Shaping a nanobody against ribosome-binding factor A

How does a binder cover exposed hydrocarbon while accommodating the polar groups around it? That was the problem posed by ribosome-binding factor A from the Parcubacteria group, whose site combined leucine and isoleucine on strands with amides and charges on neighboring helices and loops.

The target sequence was: MPHTDRRTKVAMLLKELAATFIQQEANANPLITVTNVNISPDLSQATIFFTTIPDGREGDALIFLKRNATNLRNYLKKKMRIKAIPHLEFMVDAGERHRQHMDELVHEIEEKKKE

The starting nanobody was: QWQLVESGGGLVQAGGSLRLSCTASGFTYPIPMMGWYRQTAGNEREWVAFISSGGSTDYADSVKGRFTISRDNAKNTVYLQMNSLKPEDTAVYYCAAVPYVNFQYRIYWGQGTPVTVSS

In silico complex, binder last:
């Protein structure tokens, strides 16, 4: 049984459930997107990566996430039906922030071409 | 499939007012967040204001008290009332729509509408 398949499935479900929890509980200021979830090989720890809209609000998002970490963990416990929920950590997705900057630049270039 | 159509930009004297509008078509539900960004040549696009479908608003510090964002959820239209305009407000203003798709918020941009504030 490949450990990658189980770890990948848990990460995908955790990502979707964390995103759903945030969508239901946050006040949309800032908007918080879960971009990726990394889970340790033994399934004991999970890092939830996020970005914000607008950008630069990651500190506010982190405060919200830390305040709600227990509620998120209880939500995951209820929805995931597994014996132990990984320990949760939150981290800004710097790679996704870079991609967002490049998309803005491409959009600016494309709109100027239409002039 | 979707379109963002902006209007209301132009040239105005310092101290004057402008009202921007933007309609997002191609969506069948109220977009969770709509807003405005602005950009000057050689600089990164900066956030100006957001409004949620529930009516919650927030503003960049540089425009608080002068700009007011509002929306019409039935039309997916967002408005920016810009009062007490300053030359520093001169920029291309971009409408932003932020739908929730595949468990992610994704930002979509309009074509931009130029605003020039002369002293």
């Amino acid at each position: 049984m490949p450990h990658t398949d189980r770890r990948t499935k848990v990460a995908m479900l955790l990502k979707e459930l964390a995103a759903t929890f945030i969508q239901q509980e946050a006040n949309a200021n800032p908007l918080i997107t879960v971009t990726n979830v990394n889970i340790s090989p033994d399934l004991s720890q999970a890092t939830i990566f996020f970005t914000t809209i607008p950008d630069g609000r990651e500190g506010d998002a982190l405060i919200f996430l830390k305040r709600n970490a227990t509620n998120l963990r209880n939500y995951l416990k209820k929805k995931m039906r597994i014996k132990a929920i990984p320990h949760l950590e939150f981290m800004v997705d710097a790679g996704e922030r870079h991609r967002q900057h490049m998309d803005e630049l491409v959009h600016e270039i494309e709109e100027k071409k239409k002039e | 499939q979707w379109q963002l159509v902006e209007s209301g930009g132009g040239l105005v004297q310092a101290g004057g007012s402008l009202r921007l509008s933007c309609t997002a078509s191609g969506f069948t539900y109220p977009i969770p967040m709509m807003g405005w960004y602005r950009q000057t040549a050689g600089n990164e696009r900066e956030w100006v204001a957001f409004i949620s479908s529930g009516g919650s608003t927030d503003y960049a510090d540089s425009v608080k008290g002068r700009f007011t964002i509002s929306r019409d959820n039935a039309k997916n239209t967002v408005y920016l009332q810009m009062n007490s305009l300053k030359p520093e407000d001169t920029a291309v203003y971009y409408c932003a729509a932020v739908p929730y798709v595949n468990f992610q918020y994704r930002i979509y941009w309009g074509q931009g509408t130029p605003v020039t504030v002369s002293s």

Every structure and outcome here was computed, and none was measured in an assay. Residues were numbered sequentially along each chain, without an antibody numbering scheme.

1. The first mutant put tyrosine in place of Asp58 in the binder's CDR2 loop and methionine in place of Val98 in CDR3. Asp58 had hydrogen-bonded to target Asn29 and formed a salt bridge with Arg57, while Val98 lay against target Leu31 and Ile53. Predicted binding strength was far lower than for the start, which remained the working design. No reliable complex emerged, so the cost could have come from lost charge, added bulk or both.

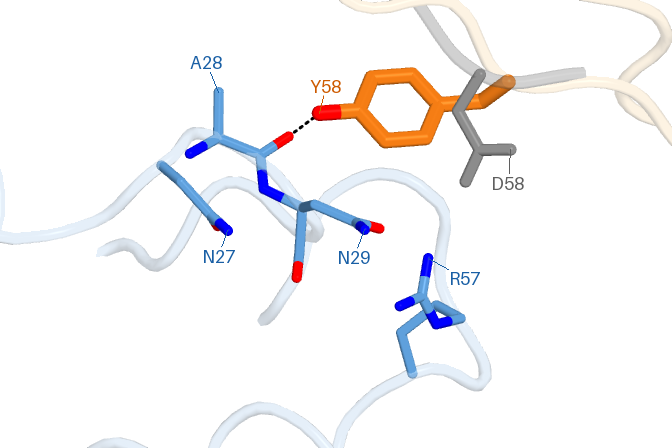
Tyrosine in place of Asp58 is shown near target Asn29 and Arg57, with the old side chain gray, the new one orange and target residues blue. Throughout, dashed lines are the polar contacts of just the one model drawn; only those that persist from model to model count as bonds in the text.

2. Next came methionine in place of Ser52, a CDR2 residue that grazed target Ala28. Modelled binding resembled that of the working design, and serine stayed. Methionine reached target Leu31 and nearby contacts were reshuffled, apparently without net benefit.

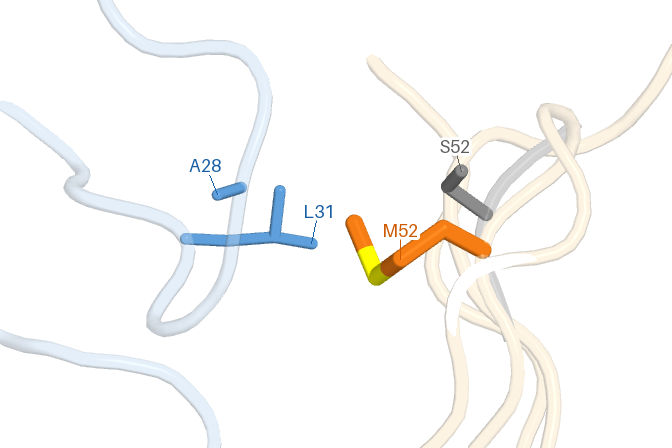
Methionine in place of Ser52 is shown with target Ala28 and Leu31.

3. This mutant had tyrosine in place of both Val98 and Phe103 in CDR3. The valine had touched target Leu31 and Ile53, and the phenylalanine had touched Glu16 and Ala19 on a target helix. The computed outcome was a steep decline. No dependable arrangement was found, leaving crowding at position 98 and the added hydroxyl at 103 as possible causes.

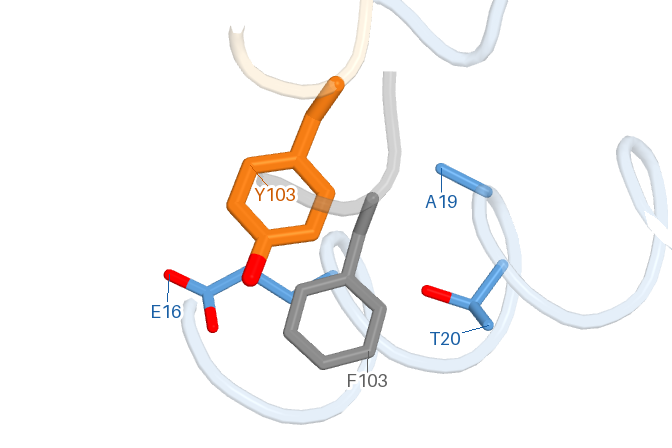
Tyrosine in place of Phe103 is shown with target Glu16, Ala19 and Thr20.

4. Isoleucine in place of Phe103, that same helix contact, came with aspartate in place of Tyr105. This CDR3 tyrosine had covered target Leu31 and Ile32 while its backbone hydrogen-bonded to Thr33. With both introduced, the predicted verdict was severe impairment. The binder could not be placed with confidence, perhaps because a carboxylate is costly to bury against hydrocarbon.

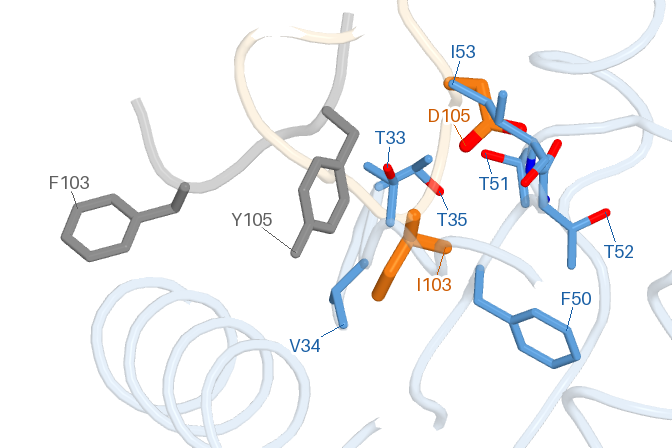
Isoleucine in place of Phe103 and aspartate in place of Tyr105 are overlaid on the earlier pose, with target Thr33, Val34 and Ile53.

5. The same helix and strand contacts were changed again, with asparagine in place of Phe103 and isoleucine in place of Tyr105. The pair greatly weakened predicted affinity. It gave no trustworthy complex, suggesting that hydrophobicity at 105 could not make up for losing both rings.

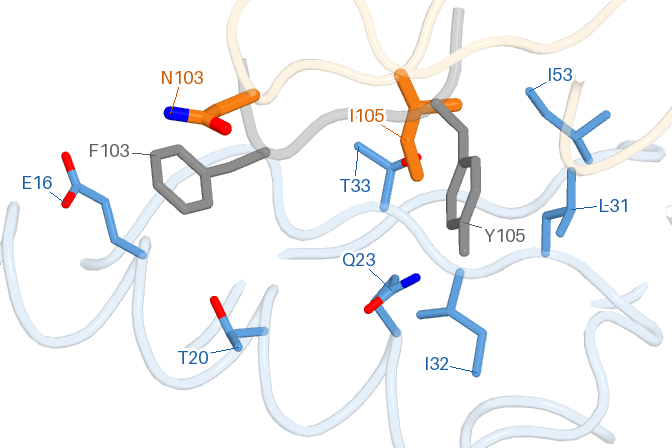
Asparagine in place of Phe103 and isoleucine in place of Tyr105 are overlaid on the earlier pose, with target Glu16, Leu31 and Ile32.

6. Isoleucine in place of Met33 in CDR1 accompanied serine in place of Tyr100 in CDR3. Methionine had touched target Ala28 and Leu31; tyrosine had leaned on target Gln23 and hydrogen-bonded to the Ala19 backbone. By the prediction, these replacements would badly compromise binding. No reliable geometry emerged, though serine may have been too small to cover the helix.

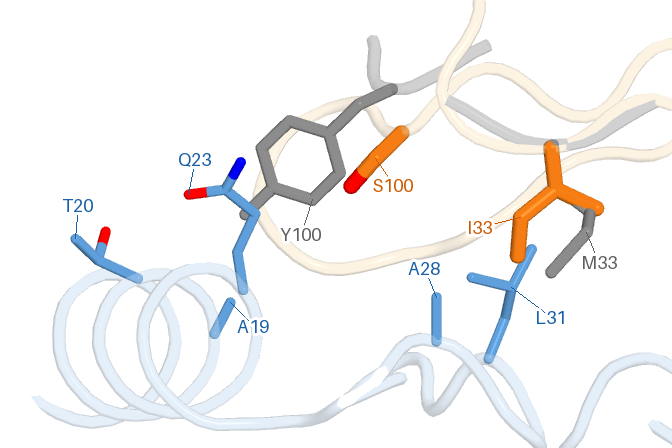
Isoleucine in place of Met33 and serine in place of Tyr100 are overlaid on the earlier pose, with target Ala19, Gln23, Ala28 and Leu31.

7. Another mutant put tyrosine in place of Val98, beside target Leu31 and Ile53, and histidine in place of Tyr100, beside target Ala19 and Gln23. Computed binding strength was far below that of the working design. Without a credible complex, neither replacement could be singled out.

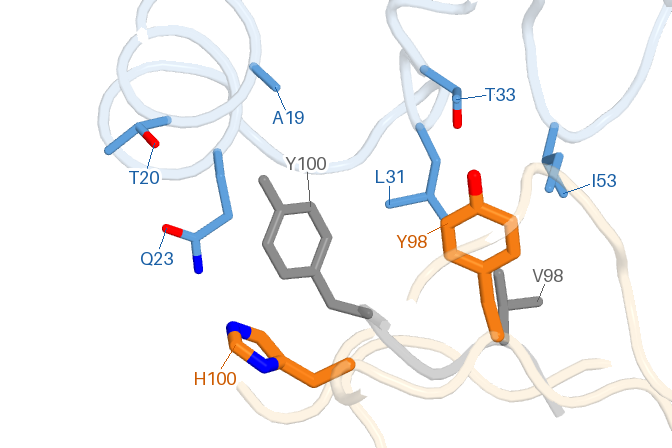
Tyrosine in place of Val98 and histidine in place of Tyr100 are overlaid on the earlier pose, with target Ala19, Gln23, Leu31 and Ile53.

8. Tyrosine in place of Val98, at that same hydrophobic patch, was then paired with histidine in place of Asp58, the partner of target Asn29 and Arg57. Predicted binding trailed that of the working design. Histidine touched target Asn29 and Pro54 and hydrogen-bonded to Arg57, while tyrosine kept Ile53 but lost Leu31. Binder framework residues Arg45 and Tyr94 also lost contact with target His107, suggesting that added bulk disturbed the wider fit.

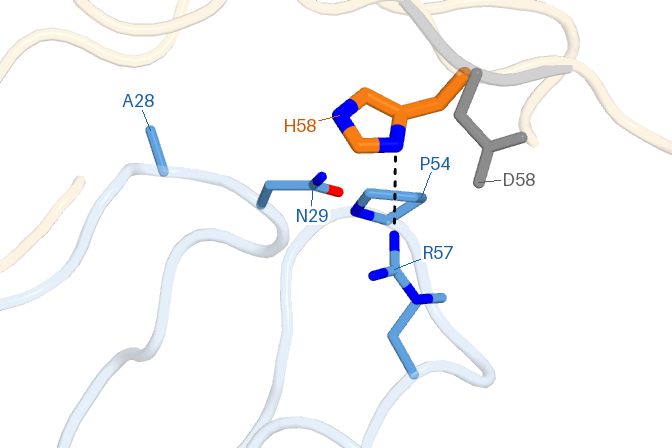
Histidine in place of Asp58 is shown with target Asn29, Pro54 and Arg57, the old binder overlaid on the new pose.

9. Threonine went in place of Tyr105, the residue lying along target Leu31, Ile32 and Thr33. The modelled outcome was a sharp decline, with no convincing complex. Threonine could in principle make the same backbone hydrogen bond, so the large aromatic side chain itself probably mattered.

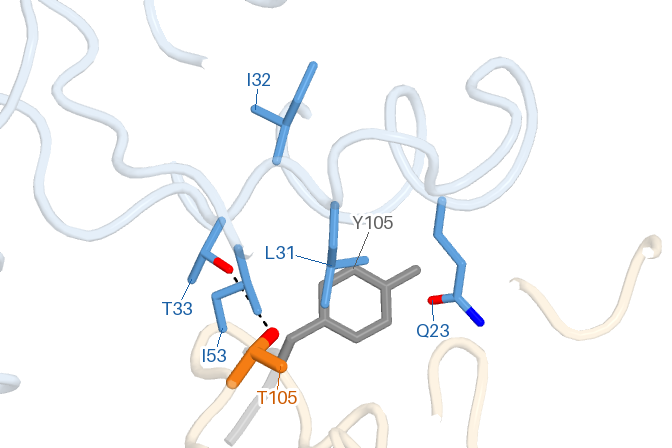
Threonine in place of Tyr105 is shown with target Leu31, Ile32 and Thr33.

10. Lysine in place of Pro32, which had no steady target contact from CDR1, came with tryptophan in place of Tyr100, the partner of target Ala19 and Gln23. With both introduced, the predicted verdict was improvement, and this became the working design. Tryptophan rested against both helix residues without the old hydrogen bond, while lysine only brushed Gln23. The broader ring may have helped, as might removing proline's backbone constraint.

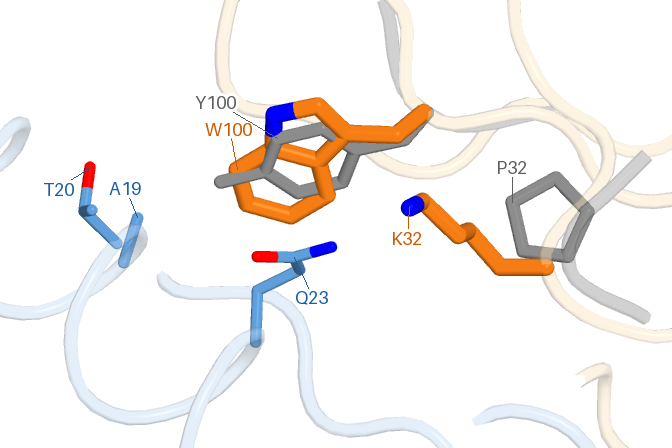
Tryptophan in place of Tyr100 and lysine in place of Pro32 are shown with target Ala19, Thr20 and Gln23.

11. The next mutant carried phenylalanine in place of Val98, over target Leu31 and Ile53, and leucine in place of Phe103, now touching target Glu16. The pair weakened predicted affinity and was dropped. Both positions kept their partners, and binder Thr57 gained a backbone hydrogen bond to target Asn29. However, binder Tyr105 lost target Ile32, hinting that CDR3 sat less snugly.

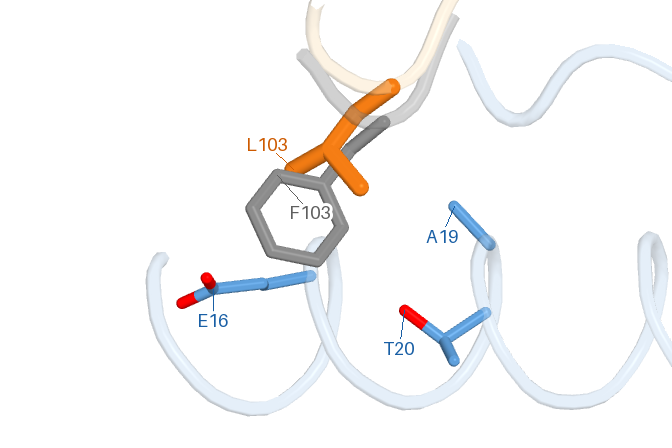
Leucine in place of Phe103 is shown with target Glu16, Ala19 and Thr20.

12. Aspartate went in place of Ser52, which lightly touched target Asn27 and Ala28. The prediction was that this would improve binding, and it entered the working design. The binder shifted on the target, yet aspartate merely skimmed Ala28, so its contacts did not explain the gain.

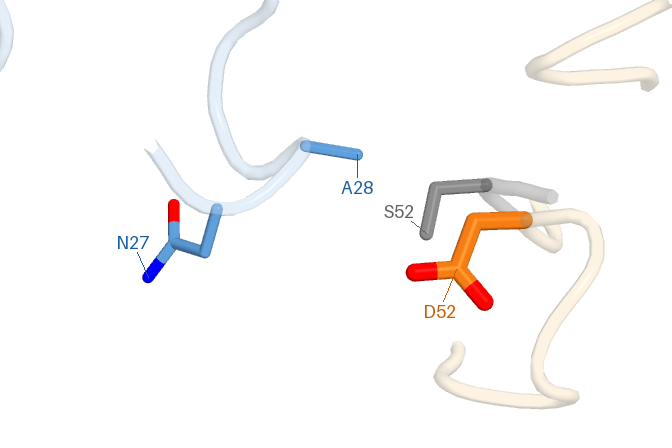
Aspartate in place of Ser52 is shown with target Asn27 and Ala28.

13. Then came arginine in place of Trp100, whose ring lay against target Ala19 and Gln23. Expected binding strength was far lower than for the working design. Arginine hydrogen-bonded to Gln23 but lost Ala19, and the binder shifted. A flexible, charged chain was probably a poor substitute for a flat ring over alanine's methyl group.

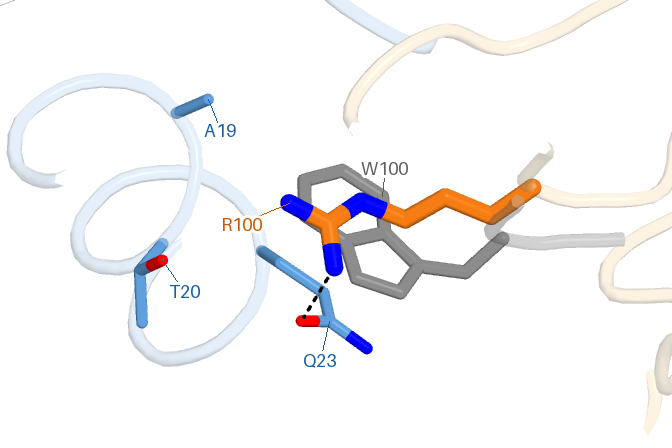
Arginine in place of Trp100 is shown with target Ala19, Thr20 and Gln23.

14. Valine in place of Met33, which touched target Ala28 and Leu31, accompanied threonine in place of Asp58, which touched target Asn29 and paired with Arg57. Modelled binding surpassed that of the working design, and both were carried forward. Valine kept Leu31, threonine kept Asn29 without the salt bridge, and binder Lys32 settled against Ala28. Compact branched side chains may have fitted this loop better, though neither replacement was tested alone.

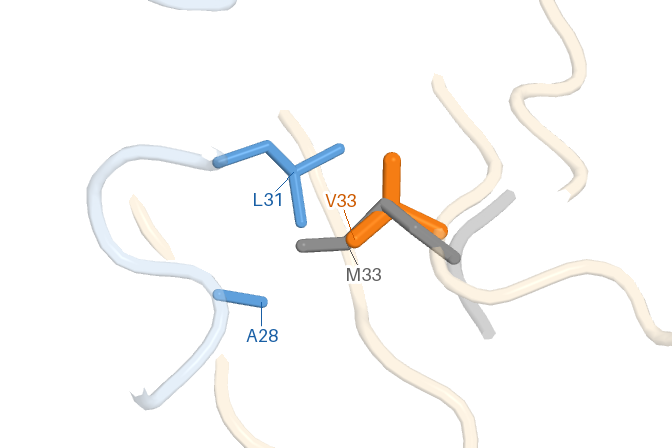
Valine in place of Met33 is shown with target Ala28 and Leu31.

15. Histidine in place of Phe103, beside target Glu16, came with serine in place of Tyr105, along target Leu31, Ile32 and Thr33. The computed outcome was a large decline. No dependable complex emerged, consistent with a need for the ring at 105.

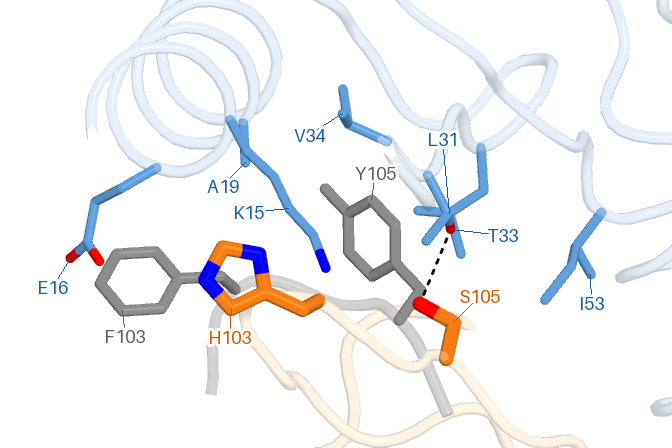
Histidine in place of Phe103 and serine in place of Tyr105 are shown with target Glu16, Leu31 and Thr33.

16. Asparagine went in place of Phe103 alone, at the contact with target Glu16. It weakened predicted affinity, and phenylalanine stayed. Asparagine made only glancing contact with target Glu16, Ala19, Thr20 and Thr33, suggesting that a small amide could not supply the ring's packing.

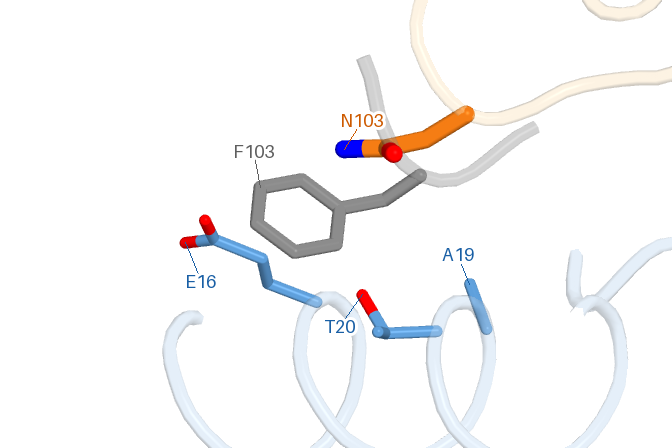
Asparagine in place of Phe103 is shown with target Glu16, Ala19 and Thr20.

The best design overall was mutant 14, carrying Lys32, Val33, Asp52, Thr58 and Trp100. It had a confidently modelled interface and was predicted to bind far better than the start.

Its sequence was: QWQLVESGGGLVQAGGSLRLSCTASGFTYPIKVMGWYRQTAGNEREWVAFIDSGGSTTYADSVKGRFTISRDNAKNTVYLQMNSLKPEDTAVYYCAAVPWVNFQYRIYWGQGTPVTVSS

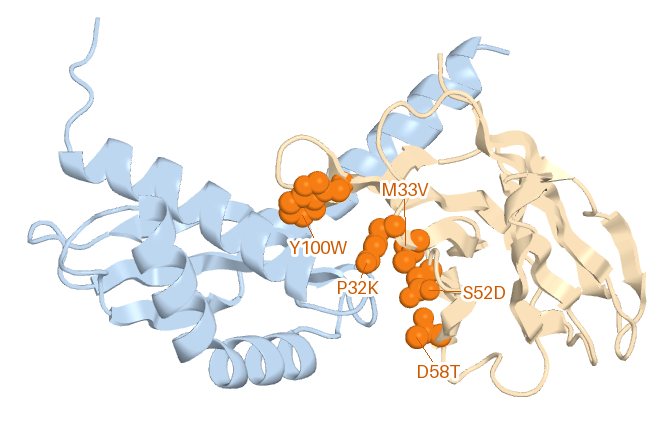
The final complex is shown with the target pale blue, the binder pale orange and side chains that differ from the start as orange spheres.

So what did this target want? The predictions favored hydrophobic cover for target Leu31, Ile32 and Ile53, supplied by binder Val33, Phe50, Val98, Ile107 and notably Tyr105, whose backbone also bonded to target Thr33. They favored aromatic rings on the adjacent helix, with binder Trp100 over Ala19 and Gln23, and binder Phe103 against Glu16. Framework residues, never varied, extended the interface: Trp47 met target Pro54, while Glu44, Arg45 and Trp109 met the target helix bearing His101 and His107.

At the polar edge, the predictions favored small polar side chains, aspartate at binder position 52 and threonine at 58, and did not require the salt bridge. They argued against giving up Tyr105 or putting arginine at 100 or asparagine at 103. They also disfavored every mutant that enlarged Val98, although each of those carried a second replacement.